The binder covers a largely hydrophobic surface of the RelE toxin, from a Bacteroidales RelE/RelB toxin-antitoxin system. The surface is formed by several strands, their adjoining loops and the C-terminal helix, with charged residues around the rim. Nothing here has been measured: every structure and every outcome is a prediction.

Target sequence: MKITIVPSERFKKSFKRLSRKYVSLKSDYLIFEQELIEDYELGISLGGGFRKVRLAIHSKSKGKSGGARIITYGLLLKIEEGVIILVDIYDKSEKETLTEKEYIKILQDFINNEL

Starting design, a 94-residue minibinder: SVEEEVEKLIKEFKKIAEEDKDMTEEEIAALAEEYIKRIKKIVKKEKEEENKKAESEKESTYNSLRLSVLLLAATLQIKRIVKEVIEEREKEKQ

The predicted pose of the binder on its target:
Amino acid sequence: MKITIVPSERFKKSFKRLSRKYVSLKSDYLIFEQELIEDYELGISLGGGFRKVRLAIHSKSKGKSGGARIITYGLLLKIEEGVIILVDIYDKSEKETLTEKEYIKILQDFINNEL
Amino acid sequence: SVEEEVEKLIKEFKKIAEEDKDMTEEEIAALAEEYIKRIKKIVKKEKEEENKKAESEKESTYNSLRLSVLLLAATLQIKRIVKEVIEEREKEKQ
Repeated sequence: MKITIVPSERFKKSFKRLSRKYVSLKSDYLIFEQELIEDYELGISLGGGFRKVRLAIHSKSKGKSGGARIITYGLLLKIEEGVIILVDIYDKSEKETLTEKEYIKILQDFINNEL
Repeated sequence: SVEEEVEKLIKEFKKIAEEDKDMTEEEIAALAEEYIKRIKKIVKKEKEEENKKAESEKESTYNSLRLSVLLLAATLQIKRIVKEVIEEREKEKQ
């Protein structure tokens, strides 16, 4: 299975901001990315191809607010290829969740700008 | 299915681009754009058909997202193939 990981523009912007808040976030992301490549079904399904994945933030106090969450969208092709779009990332301390309306709009905007 | 049609077009493009050694880089890029256009038309037609059959606005939204991501995935694959073919040809000339 060959998975292409594609960050949205919103994900990049959110990630950059959070990287300033948490010194470990870039290395935390690499751990998450490897986990996702090894298990493209990582996280819990939100339905319709969306998933919510936990990302541990090691420079954040342990047990406090539960790290970060990444919303993904995945599409698998029959020829053992797939794409996972990183829709957005948010700090659980700052935001309880992204609503369905929010993450659908983020993905729509990203795809419309890419195509 | 639309996914199978798209995958067949990608395979067809790959075969032509890899096997036709007489094509220039400009011709390979032009062929890639033609295949992307064909895939876009197929996806657009399928979106219209699925929207007519959707039982809710939510179903229509998710169908449209799936098809739009399919088009993105296909576009990325075709562009990767172009890059790989051009790189291999540059190695063969050295």

The binder's third helix lies along this surface. Its Tyr62, Leu65 and Val69 meet target residues including Phe50, Tyr73, Leu75, Ile104 and Ile111, while its first helix runs past the target loop bearing Lys78 and Ile79. Each variant is made from the best design so far and compared with it. Edited residues always belong to the binder.

## Variant 1: position 72

With alanine in place of Leu72, computed binding goes down. The leucine, on the third helix, only grazes the target's Ile85, Phe110, Glu114 and Leu115, and alanine keeps just a trace of contact with Leu115. Even loose coverage of this mostly nonpolar patch seems to be worth something, and Leu72 stays.

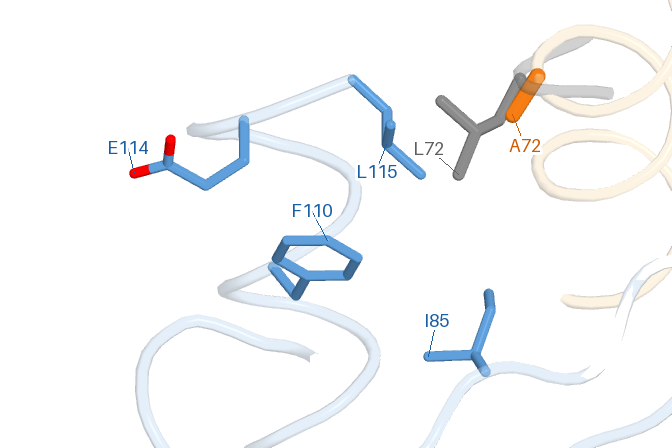
Alanine in place of Leu72 near Ile85, Phe110, Glu114 and Leu115, with the old side chain gray, the new one orange and target residues blue. Only one of the repeated predictions is pictured each time, with dashes for its possible hydrogen bonds; the text counts only contacts that most of the models share.

## Variant 2: position 73

Leucine in place of Ala73 leaves predicted affinity essentially unchanged. Alanine rests against the target's Val83, and leucine also reaches Leu77 and Gly82. Nearby, binder Glu3 gains contact with target Leu77 while binder Glu4 loses its packing against Lys78. There is apparently room here, but filling it brings no net benefit, so alanine remains.

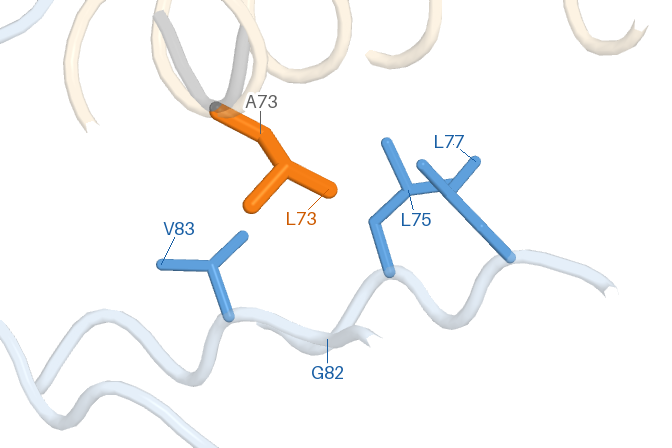
Leucine in place of Ala73, with target Leu75, Leu77, Gly82 and Val83.

## Variant 3: position 65

Lysine in place of Leu65 makes the design far less likely to bind, by the model. The leucine nestles among the target's Phe50, Ile104, Leu107 and Gln108. With lysine, the model cannot place the binder reliably, so no new contacts can be described. The likely cost is burying a charge in nonpolar surroundings, and the edit is dropped.

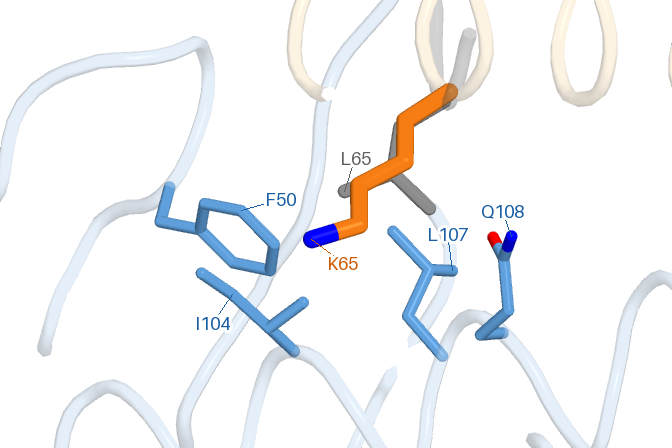
Lysine in place of Leu65, with target Phe50, Ile104, Leu107 and Gln108.

## Variant 4: positions 65 and 69

With methionine in place of Leu65 and glutamate in place of Val69, the modelled interaction gets much weaker. Methionine keeps the leucine's partners except for target Leu107. Glutamate hydrogen-bonds to target Tyr73 and still meets Leu75, but gives up the valine's contacts with Ile85 and Ile111. The binder settles differently, loosening its hold on the Lys78 loop. A carboxylate on this greasy face is the natural suspect, though neither edit is tested alone. Both are discarded.

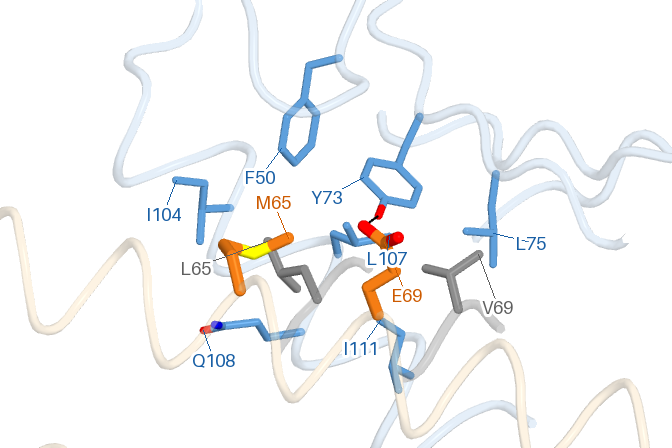
Methionine in place of Leu65 and glutamate in place of Val69, with target Phe50, Tyr73, Leu75, Ile104 and Ile111.

## Variant 5: position 80

A variant with tyrosine in place of Arg80 scores about level with the best design so far. Arginine sits near another positive charge, the target's Lys2, whereas tyrosine merely brushes that residue. Removing the apparent repulsion gains nothing, perhaps because water screens charges at the rim. Arg80 is retained.

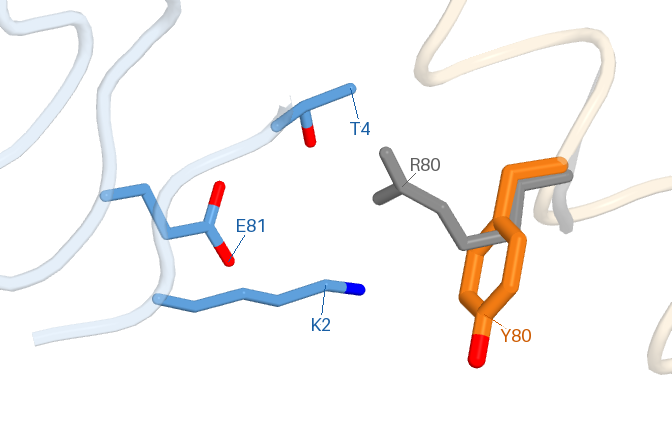
Tyrosine in place of Arg80, with target Lys2, Thr4 and Glu81.

## Variant 6: position 7

Aspartate in place of Glu7 makes little difference to computed binding. From the first helix, glutamate hydrogen-bonds to the backbone of target Lys78 and lies against Lys78 and Ile79. The shorter aspartate hardly reaches Lys78, which suggests these contacts contribute little. Glu7 stays.

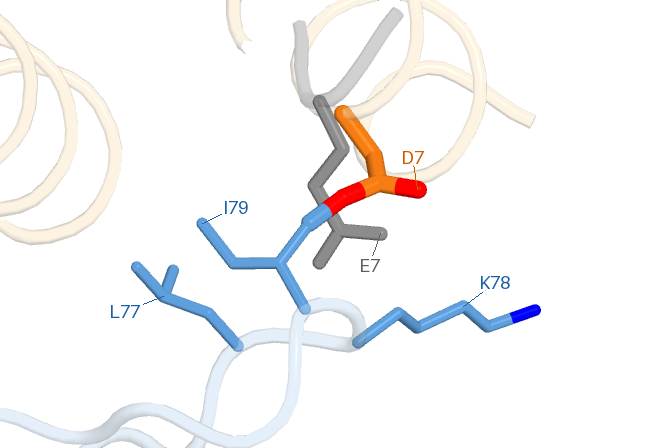
Aspartate in place of Glu7, with target Leu77, Lys78 and Ile79.

## Variant 7: positions 7 and 65

Predicted affinity decreases with arginine in place of Glu7 and threonine in place of Leu65. Arginine touches target Lys78 without the backbone hydrogen bond, and binder Glu4 loses its salt bridge to that lysine. Threonine meets target Tyr73 and Leu107 and hydrogen-bonds to Gln108, but leaves Phe50 and Ile104. Binder Tyr62 also loses Phe50. Poorer hydrophobic filling is a plausible cause, although the arginine may share responsibility. Neither edit is kept.

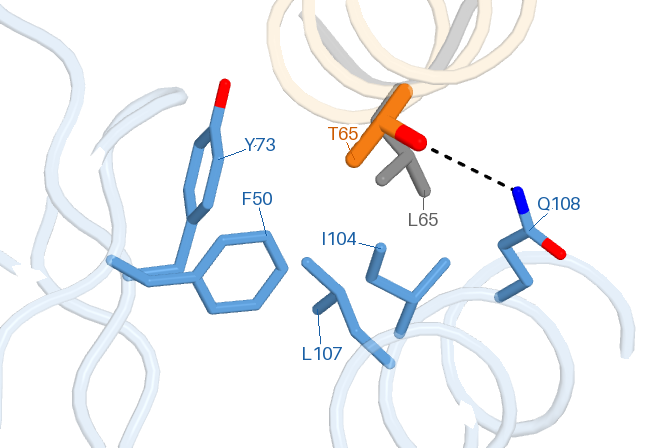
Threonine in place of Leu65, with target Phe50, Tyr73, Ile104, Leu107 and Gln108.

## Variant 8: positions 66 and 72

With tyrosine in place of Arg66 and phenylalanine in place of Leu72, the modelled interaction gets stronger. Tyrosine lies against target Leu75, which arginine only skimmed. Phenylalanine turns the leucine's glancing contacts into firm packing among target Val6, Ile85, Phe110, Ile111 and Glu114. Both rings probably bury nonpolar surface, but their separate contributions are unknown. This becomes the best design so far, and both edits carry forward.

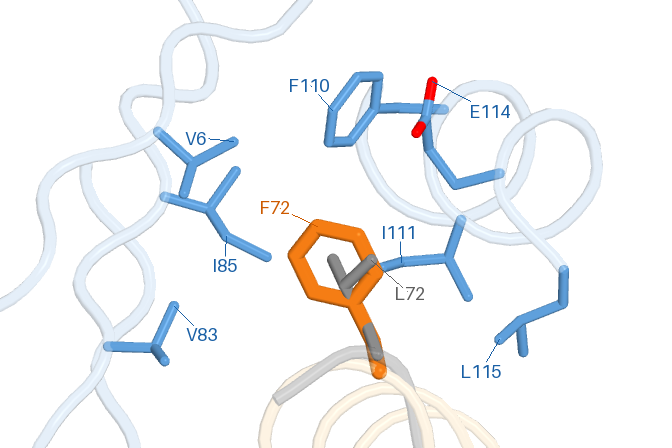
Phenylalanine in place of Leu72, with target Val6, Ile85, Phe110, Ile111 and Glu114.

## Variant 9: position 11

Leucine in place of Lys11 leaves the design about as likely to bind, by the model. In this background, either side chain makes only faint contact with target Ile79. A hydrophobic residue presumably offers little when so little of it is buried, and Lys11 remains.

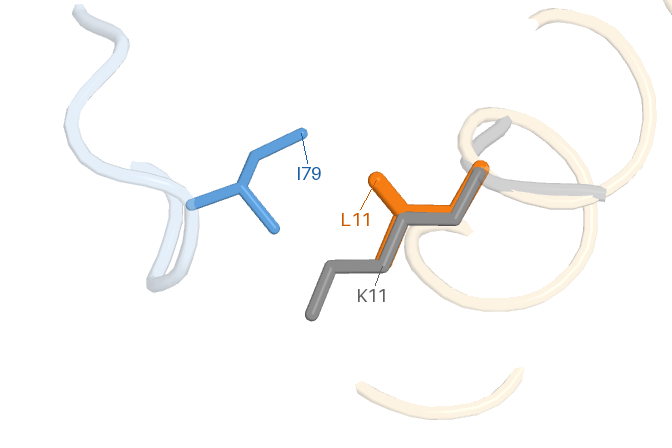
Leucine in place of Lys11, with target Ile79.

## Variant 10: positions 68 and 72

Computed binding goes down sharply with phenylalanine in place of Ser68 and isoleucine in place of Phe72. Serine lightly touches target Ile111 and Leu115, and the new ring presses against both, as well as Glu114. Isoleucine, however, only skims Val83 and Ile85, and binder Leu65 loses target Ile104. Crowding at 68, an underfilled pocket at 72, or both could be responsible. The pair is set aside.

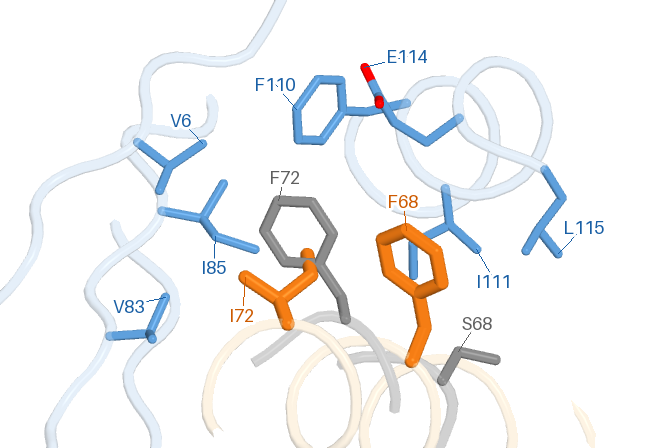
Phenylalanine in place of Ser68 and isoleucine in place of Phe72, with target Val83, Ile85, Phe110, Ile111, Glu114 and Leu115.

## Variant 11: positions 66 and 76

Phenylalanine in place of Tyr66, together with methionine in place of Leu76, holds predicted affinity roughly steady. Either ring at 66 covers target Leu75, so the hydroxyl looks dispensable. Methionine reaches target Thr4 and Val6, where leucine grazed Val6 and Val83, without evident benefit. Neither edit is adopted.

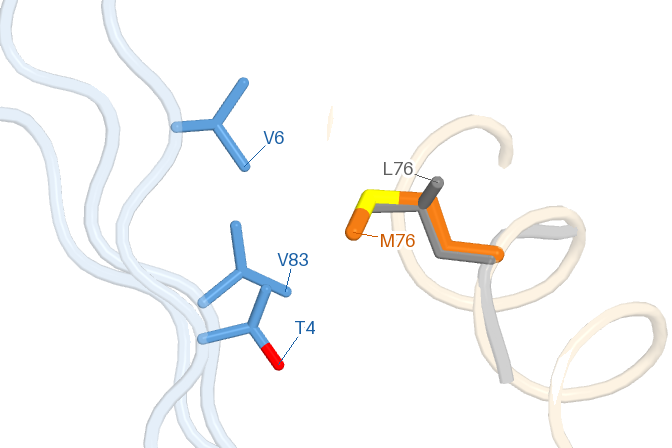
Methionine in place of Leu76, with target Thr4, Val6 and Val83.

## Variant 12: positions 73 and 80

With valine in place of Ala73 and lysine in place of Arg80, the modelled interaction stays much the same. Valine adds target Leu75 to the existing Val83 contact. In this background, arginine hydrogen-bonds to target Thr4 and forms a salt bridge with Glu81, and lysine preserves only the salt bridge. Some packing is lost elsewhere, so small gains and losses may cancel. Ala73 and Arg80 stay.

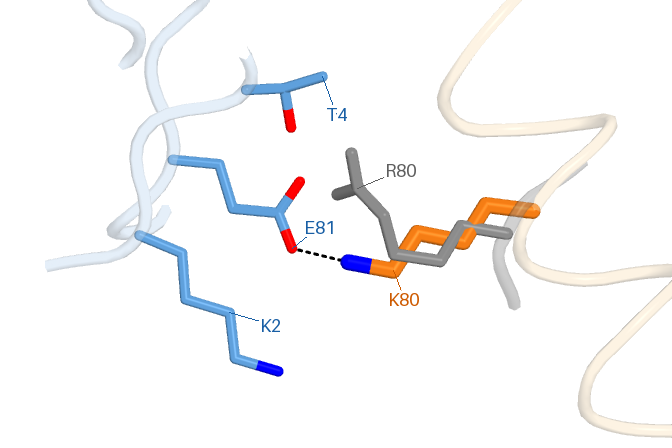
Lysine in place of Arg80, with target Lys2, Thr4 and Glu81.

## Variant 13: positions 66 and 70

Combining phenylalanine in place of Tyr66 with arginine in place of Leu70 barely moves computed binding. Both positions still meet target Leu75, and arginine extends to Leu77, while the first helix loses polar contacts with Lys78. Arginine's long stem can plausibly stand in for leucine while its charge stays in water. The best design so far is unchanged.

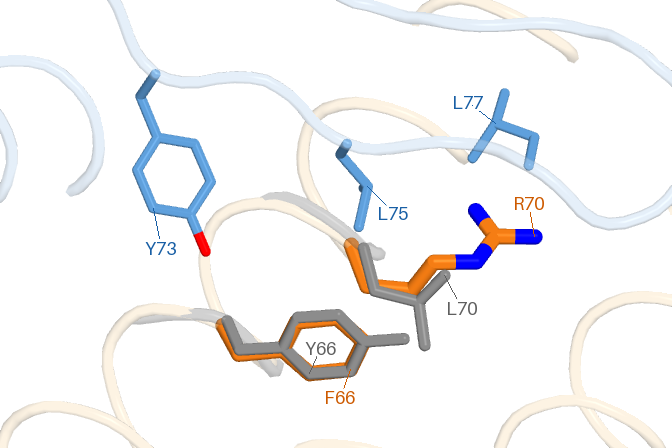
Phenylalanine in place of Tyr66 and arginine in place of Leu70, with target Tyr73, Leu75 and Leu77.

## Variant 14: positions 68 and 72

A variant with tyrosine in place of Ser68 and histidine in place of Phe72 scores far below the best design so far. Tyrosine spreads over target Ile85, Phe110, Ile111, Glu114 and Leu115, taking much of the phenylalanine's territory, while the smaller, more polar histidine keeps only Val6. The binder moves, and its Leu65 again loses target Ile104. Covering this patch from 68 appears a poor substitute for filling it from 72. Both edits are dropped.

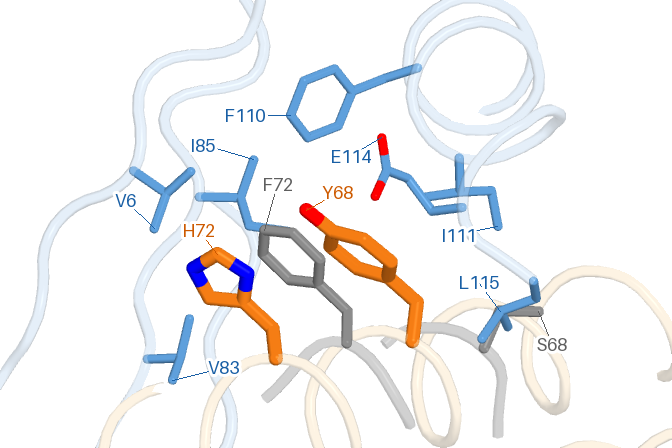
Tyrosine in place of Ser68 and histidine in place of Phe72, with target Val6, Ile85, Phe110, Ile111, Glu114 and Leu115.

## Variant 15: position 77

Isoleucine in place of Gln77 increases predicted affinity. Both side chains lie against target Glu81, so the local contacts do not explain the gain. Elsewhere, binder Glu3 meets target Leu77 and binder Glu84 forms a salt bridge with target Lys2, hinting at a subtly better seating. Ile77 carries forward into the new best design so far.

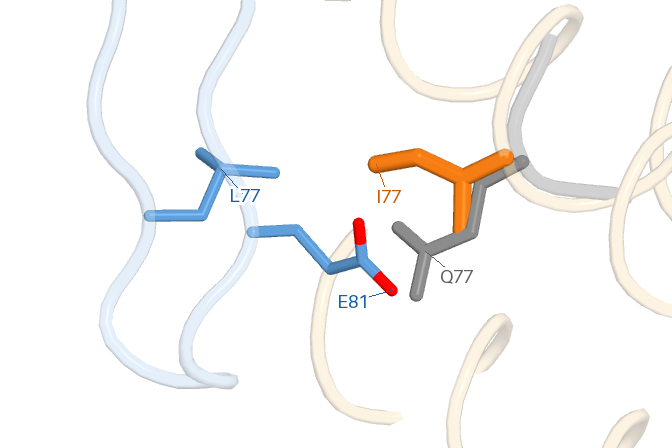
Isoleucine in place of Gln77, with target Leu77 and Glu81.

## Variant 16: positions 22 and 87

Glutamate in place of Asp22 and alanine in place of Glu87 have no appreciable effect on computed binding. Position 22 is in a loop and 87 lies late in the third helix. Neither engages the target consistently, before or after, which fits the outcome. The edits are not kept.

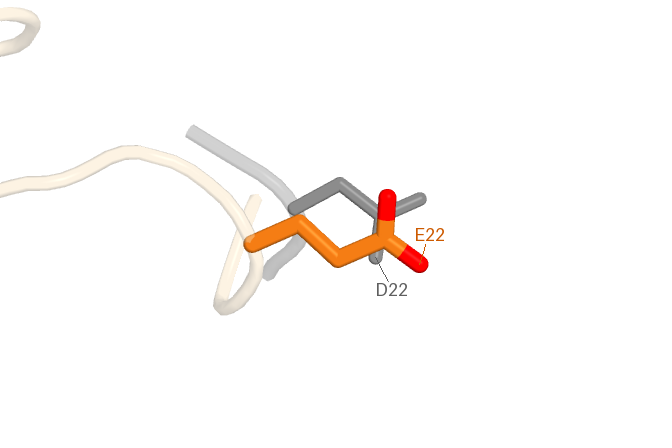
Glutamate in place of Asp22, with no target residue near enough to draw.

## Variant 17: position 11

Leucine in place of Lys11, now in the Ile77 background, scores on a par with the best design so far. This time both side chains rest properly against target Ile79. Lysine's hydrocarbon stem seems to serve as well as leucine, and it stays.

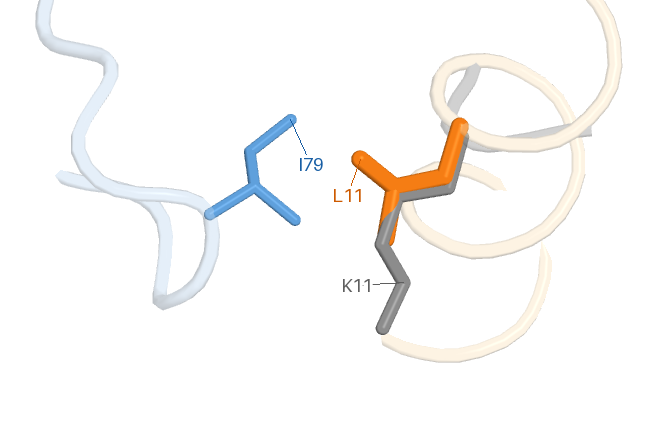
Leucine in place of Lys11, beside target Ile79.

## Variant 18: positions 68 and 84

With leucine in place of Ser68 and aspartate in place of Glu84, the design is much less likely to bind, by the model. Neither new residue holds a lasting contact with the target, and the salt bridge from 84 to Lys2 disappears. Binder Glu4, Tyr62 and Leu65 also lose contacts. Bulk at 68 may unseat the helix, but the shorter acid cannot be ruled out as a cause. Neither edit survives.

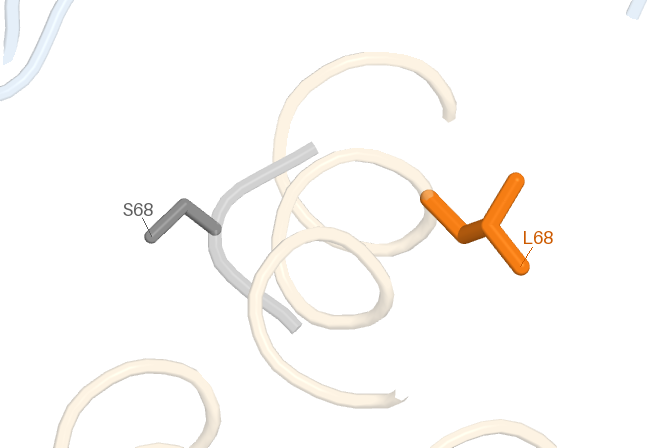
Leucine in place of Ser68, with the old binder laid onto the new pose and no target residue near enough to draw.

## The resulting design

The best design overall is variant 15, with tyrosine in place of Arg66, phenylalanine in place of Leu72 and isoleucine in place of Gln77. Its predicted affinity is far above that of the starting design, and its interface is modelled with confidence.

Final sequence: SVEEEVEKLIKEFKKIAEEDKDMTEEEIAALAEEYIKRIKKIVKKEKEEENKKAESEKESTYNSLYLSVLLFAATLIIKRIVKEVIEEREKEKQ

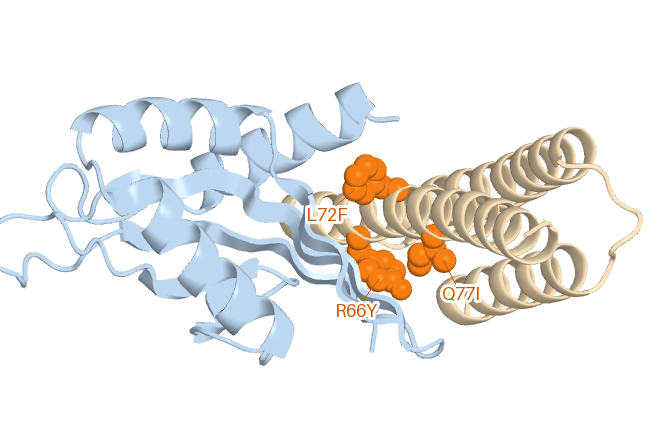
The final complex, with the target pale blue, the binder pale orange and side chains that differ from the start as orange spheres.

## What the target asks of a binder

The predictions favor a nonpolar stripe along the binder's third helix. Leucine at 65 fits among target Phe50, Ile104 and Leu107, valine at 69 covers Tyr73, Leu75, Ile85 and Ile111, and phenylalanine at 72 fills the pocket by Val6 and Phe110. An aromatic ring at 66, tested only alongside other edits, lies over target Leu75. Isoleucine is preferred to glutamine at 77, beside target Glu81. Binder Tyr62 and Lys58 also reach target Glu100, though their importance is untested.

The model is more permissive at binder positions 11, 70, 73, 76 and 80, where the substitutions tried make little difference. It disfavors charge at 65, probably charge at 69, and a very small side chain at 72. Position 68 is safest left as serine: every variant that enlarges it has far weaker predicted binding, although each also carries a second edit.